Editing a minibinder against CheW

The target was CheW, a bacterial chemotaxis protein that couples chemoreceptors to the kinase CheA.

Target sequence: MTGLEQDTYQFETDEGKIQYATFRLEGEFFGVDVLRVQEILLGQEMTPVPLAPDYVSGLINLRGQIVTAIDLGRRLTNRPDAASSDSNNLVVNTGDGTVSLLVDEIGDVIEVDKHLMAPVPPTIKSIHIEYLKGVCKLDDELLMVLDVERILDNRQE

Starting binder, a three-helix minibinder of 66 residues: PSIKELREKALALLDEIIRRFGGGRPEPPRIFREMQSLIANMENKEYLEEYVSFLEKLFAKAEANQ

In silico complex, binder last:
């Protein structure tokens, strides 16, 4: 085995790739940088927040830390119904603190070539694209990459 | 109680919640910062009473889960 082949293996497995924690929401396929994910939890009891926007489902106490639960269905789309109390909690770290993203189904962690990231196509109408970093076209479907830093942005309100 | 007294009570409760349950960050999480701004600008007495009650319940639930 020449050093070139060994170098190629190491670069292909370790470089140029990013890992996404994936999930389903309204039938669409999303991902978030796995390095942002603190944990995944089943349904949690929440305390409603008076006068909060409808995409704030409530507050969750996680081991002495109170975090915001975000109804991603309402935030990313115009879904009128509140997220189910049985929704999965994808707990992520942001620059403004830890939040829980309420999602329909948790998917696998996948590895994606960084160069597959492309701008969100203008034909996507069902998602508020300002909350996406971009998309990755995979073999079977489109992965929509979430921008967690923009989820709490209230400039639109 | 007056609007001023209710506002002061709500902000004091929120400060304690942030100190004990805000995760130890240098800045409060965004939701708490938004609550601070909301309370500071709230002139409706009934809403302030509701907010004090909410913060009291939030504090009690968080303390019970320690």
């Amino acid at each position: 085995m020449t050093g070139l082949e060994q170098d190629t293996y190491q670069f292909e497995t370790d470089e140029g790739k990013i890992q996404y924690a994936t999930f389903r929401l309204e039938g669409e396929f999303f991902g978030v940088d796995v390095l942002r994910v603190q944990e995944i939890l089943l349904g949690q009891e929440m305390t409603p927040v008076p006068l909060a926007p409808d995409y704030v489902s409530g507050l969750i106490n996680l081991r002495g830390q109170i975090v915001t639960a975000i109804d991603l269905g309402r935030r990313l789309t115009n879904r009128p119904d509140a997220a189910s109390s049985d929704s999965n909690n994808l707990v992520v770290n942001t620059g403004d603190g830890t939040v829980s993203l309420l999602v329909d189904e948790i998917g696998d962690v996948i590895e994606v070539d960084k160069h597959l990231m492309a701008p969100v196509p203008p034909t996507i109408k069902s998602i508020h694209i300002e909350y996406l970093k971009g998309v990755c076209k995979l073999d079977d479907e489109l992965l929509m990459v979430l921008d967690v830093e923009r989820i709490l942005d209230n400039r639109q309100e | 109680p007056s609007i001023k007294e209710l506002r002061e009570k709500a902000l004091a409760l929120l400060d304690e919640i942030i100190r004990r349950f805000g995760g130890g960050r240098p800045e409060p999480p965004r939701i708490f910062r938004e609550m601070q701004s909301l309370i500071a600008n709230m002139e409706n007495k009934e809403y302030l009473e509701e907010y004090v009650s909410f913060l009291e319940k939030l504090f009690a639930k968080a303390e019970a889960n320690q």

The site on CheW included a loop from Glu45 to Leu51, the strand residues Leu59, Asn61 and Ile66 with neighbouring Gly64, a second loop from Gly95 to Gly97, and the helical Leu152. All structures and binding outcomes were computed, not measured. Each mutant was made from the best design so far, called the working design, and compared with it.

Mutant 1. Isoleucine in place of Met35 yielded a binder predicted to grip the target less firmly than the working design. Both side chains lay against the target's Val49 from the binder's second helix, so the contacts did not explain the loss. A stiff, branched residue may have fitted less well than flexible methionine. The edit was dropped.

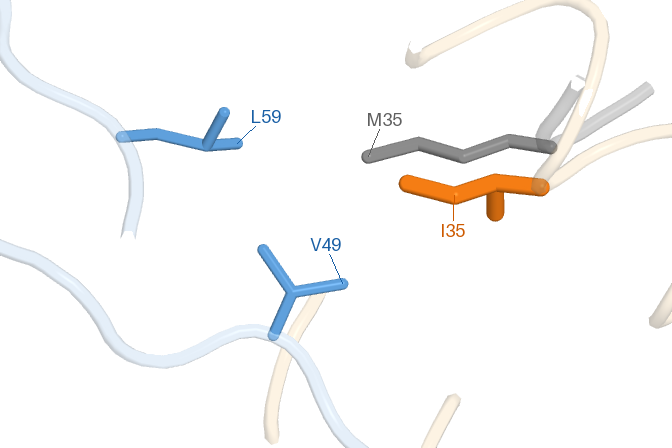
Isoleucine in place of Met35 near the target's Val49 and Leu59, with the old side chain gray, the new one orange and target residues blue. Dashes in these pictures mark polar contacts in a single prediction; the discussion ignores those that don't recur across predictions.

Mutant 2. Taken alone, tryptophan in place of Arg30 was predicted to bind about as tightly as the working design. In the second helix, arginine had formed a salt bridge with the target's Asp96 and rested against Leu152. Tryptophan touched both, added Tyr55 and Val56, and hydrogen-bonded to Asp96 through its backbone. The broader contact perhaps just offset the lost charge pair. Arg30 stayed.

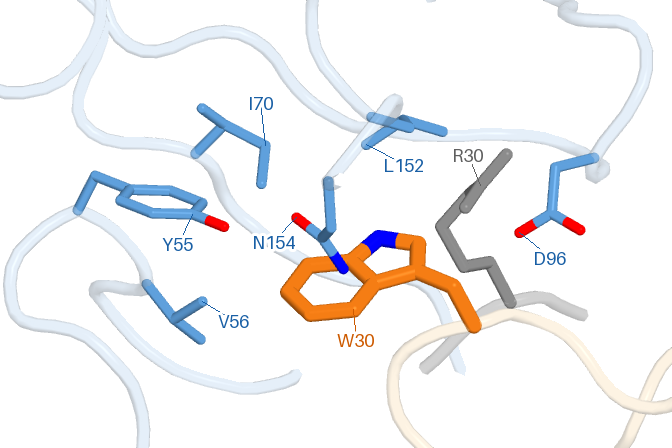
Tryptophan in place of Arg30, with the target's Tyr55, Val56, Asp96 and Leu152.

Mutant 3. The edits were glutamate in place of Leu38 and arginine in place of Lys61, and the modelled hold on the target was much looser. Position 38, in the second helix, still met the target's Leu51, but now set a charge against a hydrocarbon side chain. Arg61, in the third helix, kept lysine's hydrogen bond to the target's Thr47 and added one to the Met46 backbone. Neither edit was kept.

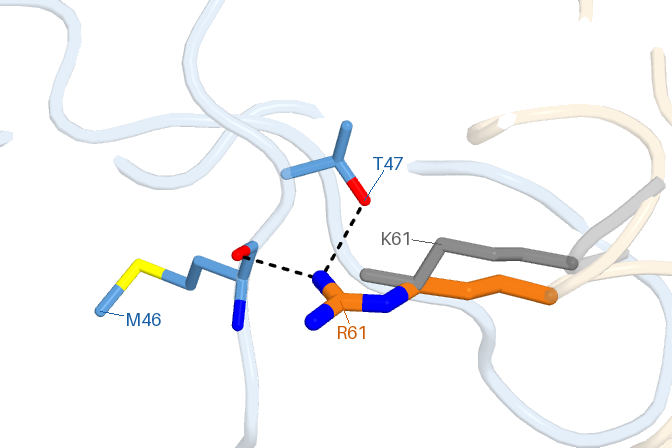
Arginine in place of Lys61, with the target's Met46 and Thr47.

Mutant 4. The binder carrying only arginine in place of Lys61 roughly matched the working design in predicted binding. Arginine hydrogen-bonded to the target's Thr47 and Met46 backbone and formed a salt bridge with Glu45, yet the extra bonds brought no clear benefit, and Lys61 stayed. This pointed to Glu38 as the likely cause of the previous loss, since covering a leucine with a carboxylate costs hydration.

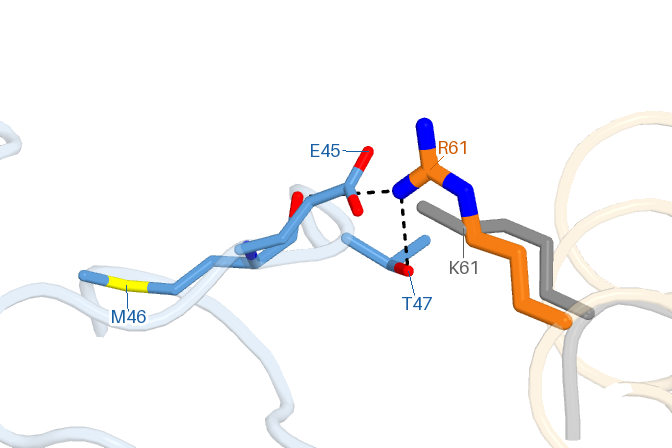
Arginine in place of Lys61, with the target's Glu45, Met46 and Thr47.

Mutant 5. With asparagine in place of Phe54, predicted affinity went sharply down. From the third helix, the ring had covered the target's Thr47, Val49 and Pro50. Asparagine offered only a hydrogen bond to the Pro48 backbone, and contacts shifted elsewhere, with the binder's Phe32 moving from the target's Ile66 to Leu59. The ring probably helped seat the whole binder, and it was retained.

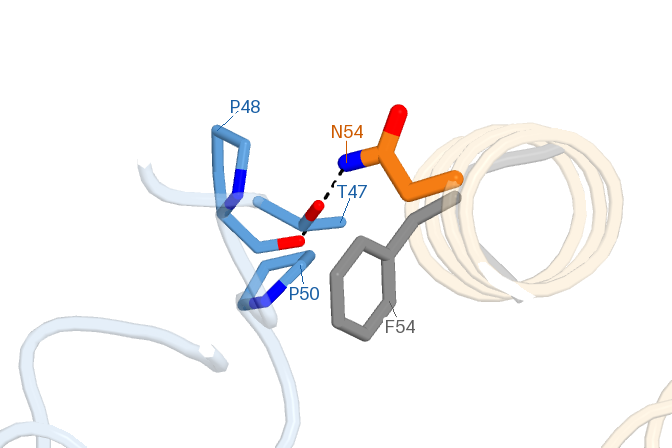
Asparagine in place of Phe54, with the old binder laid onto the new pose and the target's Thr47, Pro48 and Pro50.

Mutant 6. For leucine in place of Phe21, the predicted outcome was a large loss of affinity. Phenylalanine, in the first helix, had lain against the target's Gly64 and Ile66 and made a backbone-to-backbone hydrogen bond with Ile66. Leucine kept only the packing against Ile66, and the binder's Leu58 lost the target's Thr47 and Ile66. Being hydrophobic was apparently not enough here. The edit was discarded.

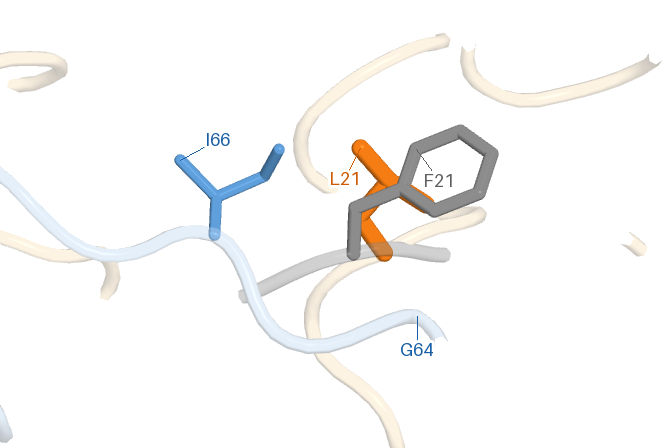
Leucine in place of Phe21, with the target's Gly64 and Ile66.

Mutant 7. Methionine in place of Gly22, with valine in place of Glu34, yielded a binder expected to grip the target far less firmly. Neither original residue had made a steady contact. Met22, in the loop after the first helix, reached the target's Ile66, while Val34, in the second helix, found no steady partner. The binder's Ile31 lost the target's Leu59, and its Arg33 lost a salt bridge with Asp96. Either edit could have been responsible, and both were dropped.

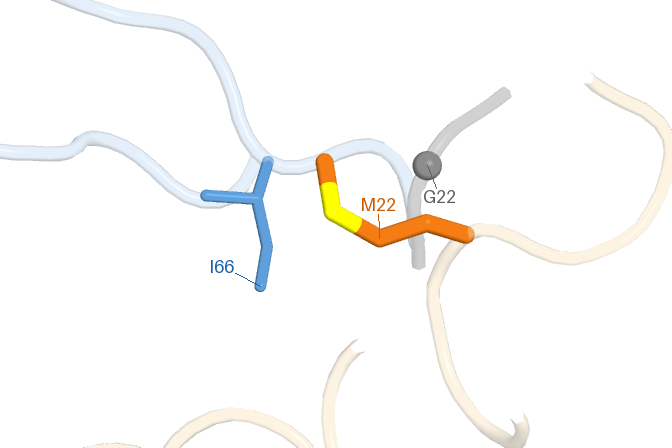
Methionine in place of Gly22, with the target's Ile66.

Mutant 8. On its own, asparagine in place of Phe21 was predicted to bind much less tightly than the working design. It touched the target's Ile66 and hydrogen-bonded to that residue's backbone. As with leucine, however, the Gly64 contact and the bond between the two backbones disappeared, and the binder's Leu58 left Thr47. Both results suggested a need for the ring's size and flat shape, so Phe21 stayed.

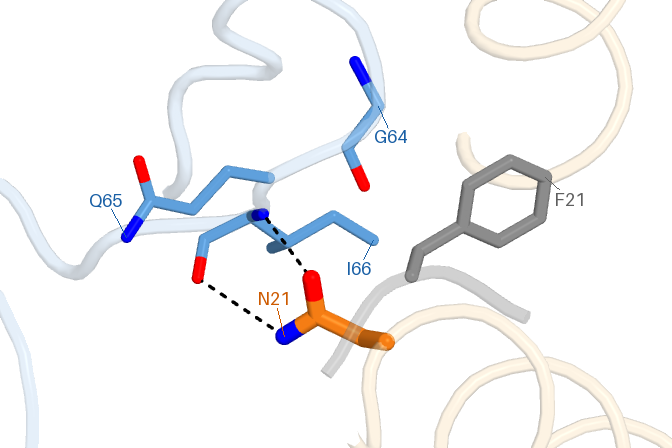
Asparagine in place of Phe21, with the target's Gly64, Gln65 and Ile66.

Mutant 9. The edits were glutamate in place of Gly22 and arginine in place of Glu34, and the modelled hold was neither clearly tighter nor looser. Glu22 hydrogen-bonded to the backbone of the target's Ile66, while Arg34 bonded to the Leu51 backbone and touched Pro53. Meanwhile, the binder's Phe21 lost its backbone bond to Ile66 and its Leu58 lost Thr47. Gains and losses may have cancelled. The working design was unchanged.

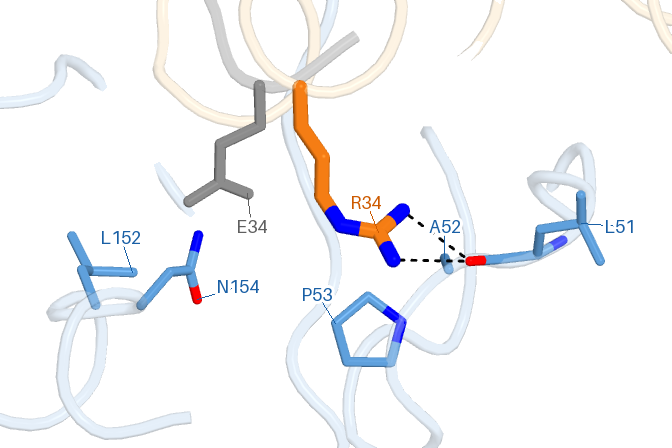
Arginine in place of Glu34, with the target's Leu51, Ala52 and Pro53.

Mutant 10. The binder carrying lysine in place of Tyr47 and arginine in place of Ala62 fell far short of the working design in predicted binding. Both positions lay in the third helix. Tyrosine had rested on the target's Leu51, which lysine only grazed. Alanine had brushed the target's Asn61 and Ile66, and arginine, despite its length, only brushed Asn61. The loss could not be assigned to one edit, and the pair was dropped.

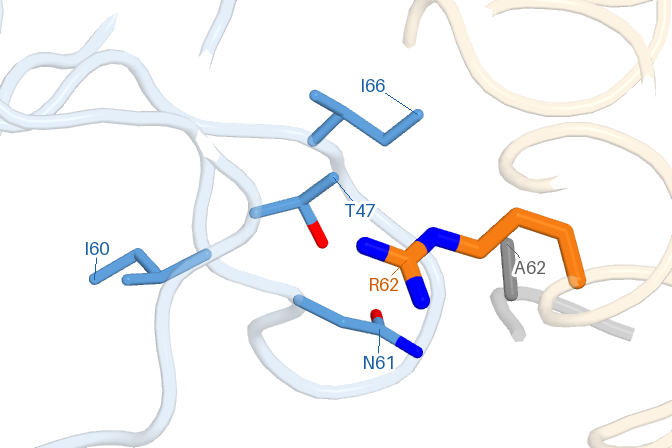
Arginine in place of Ala62, with the target's Thr47, Asn61 and Ile66.

Mutant 11. With leucine in place of Ala62, predicted affinity went down. Leucine made fuller contact with the target's Asn61 and Ile66, but the binder's Phe21 lost its backbone bond to Ile66, and its Leu58 lost contact with that same residue. The branched side chain may have crowded its neighbours off the strand. The edit was not kept.

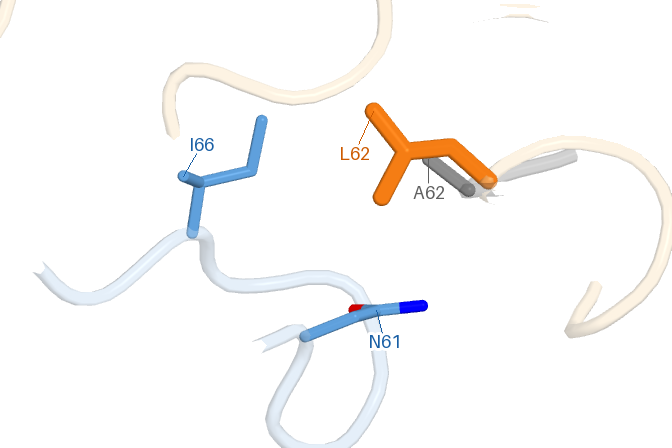
Leucine in place of Ala62, with the target's Asn61 and Ile66.

Mutant 12. For serine in place of Pro29 together with lysine in place of Tyr47, the predicted outcome was a gain of affinity. Proline, in the loop before the second helix, had grazed the target's Asp96. Serine grazed Asp96 and Gly97, while Lys47 had no steady contact. These contacts did not explain the gain, although serine may have relaxed the loop. Both edits entered the working design. Since Lys47 was tolerated here, Arg62 became the likelier cause of the loss in mutant 10.

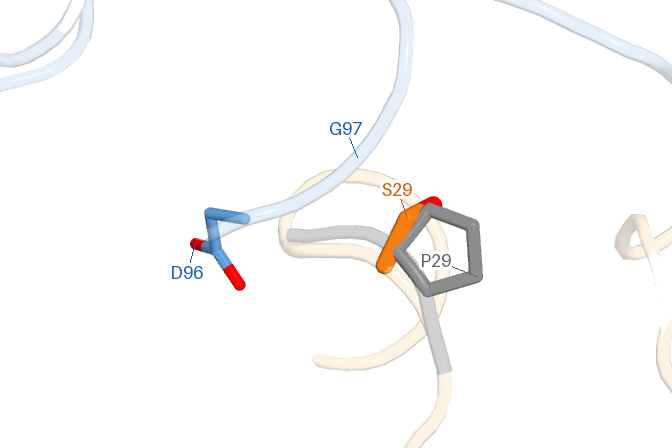
Serine in place of Pro29, with the target's Asp96 and Gly97.

Mutant 13. Glutamate in place of Arg25, with tryptophan in place of Met35, yielded a binder predicted to grip the target much less firmly than the new working design. Arg25, in the binder's first loop, had lain against the target's Asp96 and Gly97. Glutamate made no steady contact, possibly repelled by Asp96. Trp35 kept the target's Val49 and added Leu59, but the binder's Phe21, Leu58 and Lys61 lost their contacts with Gly64, Thr47 and Glu45, respectively. Charge, bulk or both could have mattered, and neither edit was kept.

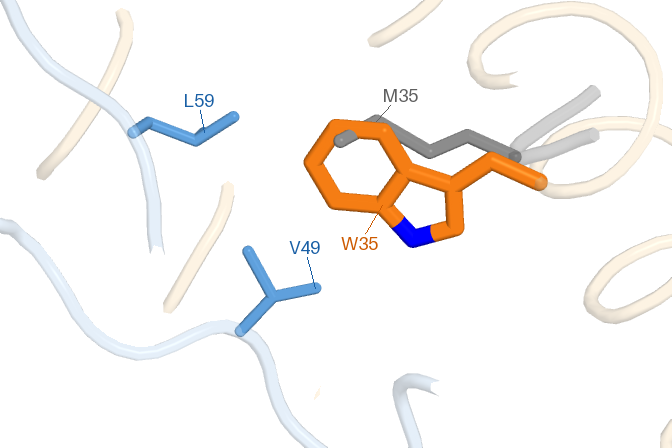
Tryptophan in place of Met35, with the target's Val49 and Leu59.

Mutant 14. As a single edit, methionine in place of Ala62 was predicted to bind more tightly than the working design. It settled against the target's Asn61, Gly64 and Ile66, taking over Gly64 from the binder's Phe21. The binder's Arg30 exchanged its salt bridge with Asp96 for a backbone hydrogen bond. An uncharged, unbranched chain plausibly fitted where leucine and arginine had not, though those were tried on the earlier design. Met62 was carried forward.

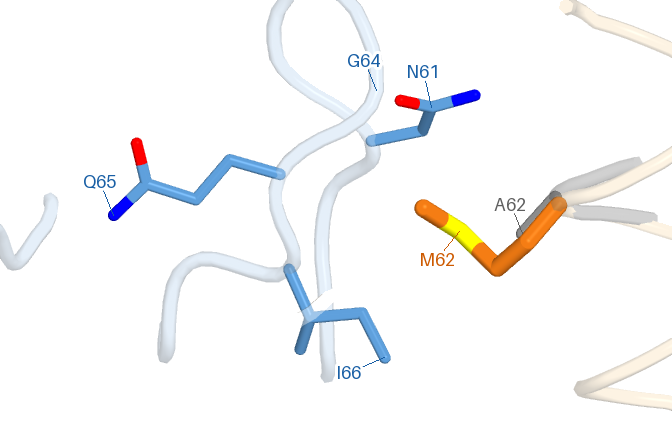
Methionine in place of Ala62, with the target's Asn61, Gly64 and Ile66.

Mutant 15. The edit was aspartate in place of Tyr51, and the modelled hold was far looser. From the third helix, tyrosine had lain on the target's Pro50, a favourable partner for an aromatic ring. Aspartate met Leu51 instead, placing a charge by a nonpolar surface. The binder's Leu58 lost the target's Ile66 and its Met62 lost Gly64, and new contacts elsewhere evidently did not compensate. Tyr51 stayed.

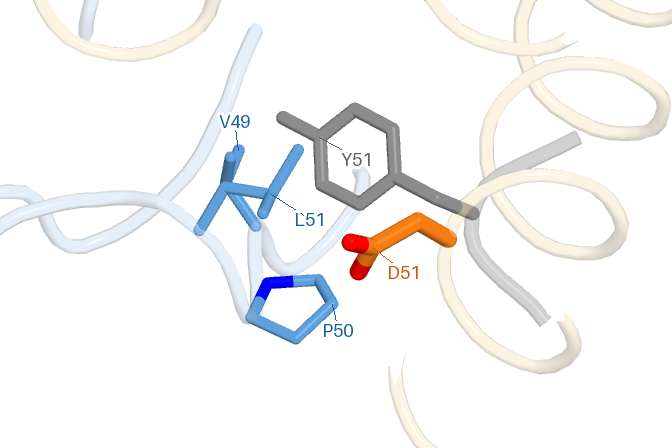
Aspartate in place of Tyr51, with the target's Val49, Pro50 and Leu51.

Mutant 16. The binder carrying alanine in place of Arg25 underperformed the working design in predicted binding. Arginine had hydrogen-bonded to the backbone of the target's Gly95 and touched Asp96. Alanine did neither, although the binder's Arg30 regained its salt bridge with Asp96. A long, positive side chain seemed useful at this acidic loop, consistent with mutant 13. Arg25 was retained.

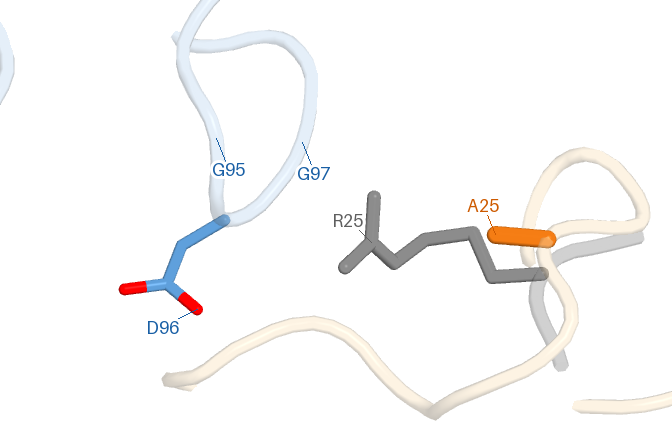
Alanine in place of Arg25, with the target's Gly95, Asp96 and Gly97.

Mutant 17. With glutamine in place of Glu34 and arginine in place of Phe54, predicted affinity dropped steeply. The complex could not be modelled reliably, so the new contacts were unknown. Glu34 had only brushed the target's Asn154, whereas Phe54 had covered Thr47, Val49 and Pro50. Given mutant 5, losing the ring was the likelier cause, though the edits were not separated. Both were dropped.

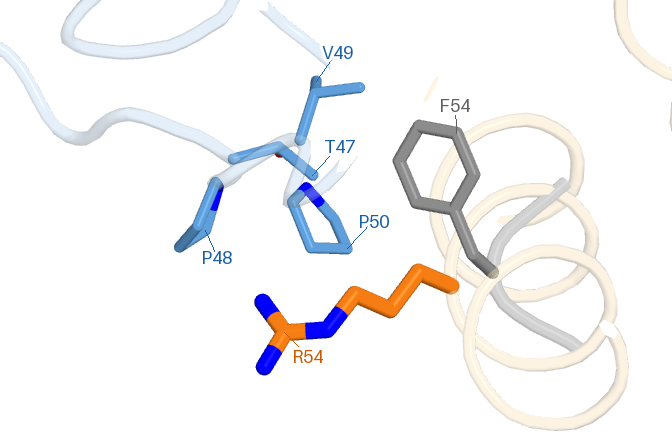
Arginine in place of Phe54, with the target's Thr47, Pro48, Val49 and Pro50.

The best design overall was mutant 14, with serine in place of Pro29, lysine in place of Tyr47 and methionine in place of Ala62. It was predicted to bind far better than the starting binder, and its interface was modelled with confidence.

Final sequence: PSIKELREKALALLDEIIRRFGGGRPEPSRIFREMQSLIANMENKEKLEEYVSFLEKLFAKMEANQ

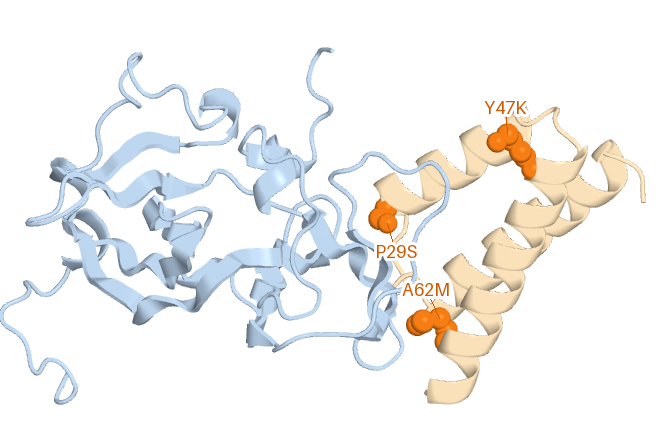
The final complex, with the target pale blue, the binder pale orange and the side chains that differed from the start as orange spheres.

The predictions favored a binder with a nonpolar centre. Along the target's Thr47 to Leu51 loop, they favored aromatic rings at binder positions 51 and 54, methionine at 35 and leucine at 38. Around the target's Ile66, they favored phenylalanine at 21 and flexible methionine at 62, alongside Phe32 and Leu58, which were never edited. Positive residues suited the acidic edges: the binder's Arg25 and untested Arg33 by the target's Asp96, and lysine or arginine at 61 by Glu45 and Thr47. Position 30 tolerated tryptophan, and Ser29 and Lys47 were favored as a pair.

The predictions argued against smaller side chains at binder positions 21 and 25, polar or charged ones at 51, 54 and probably 38, and the branched isoleucine at 35 and leucine at 62. Added contacts were no guarantee of tighter modelled binding, particularly when the binder's Phe21 or Leu58 lost their own.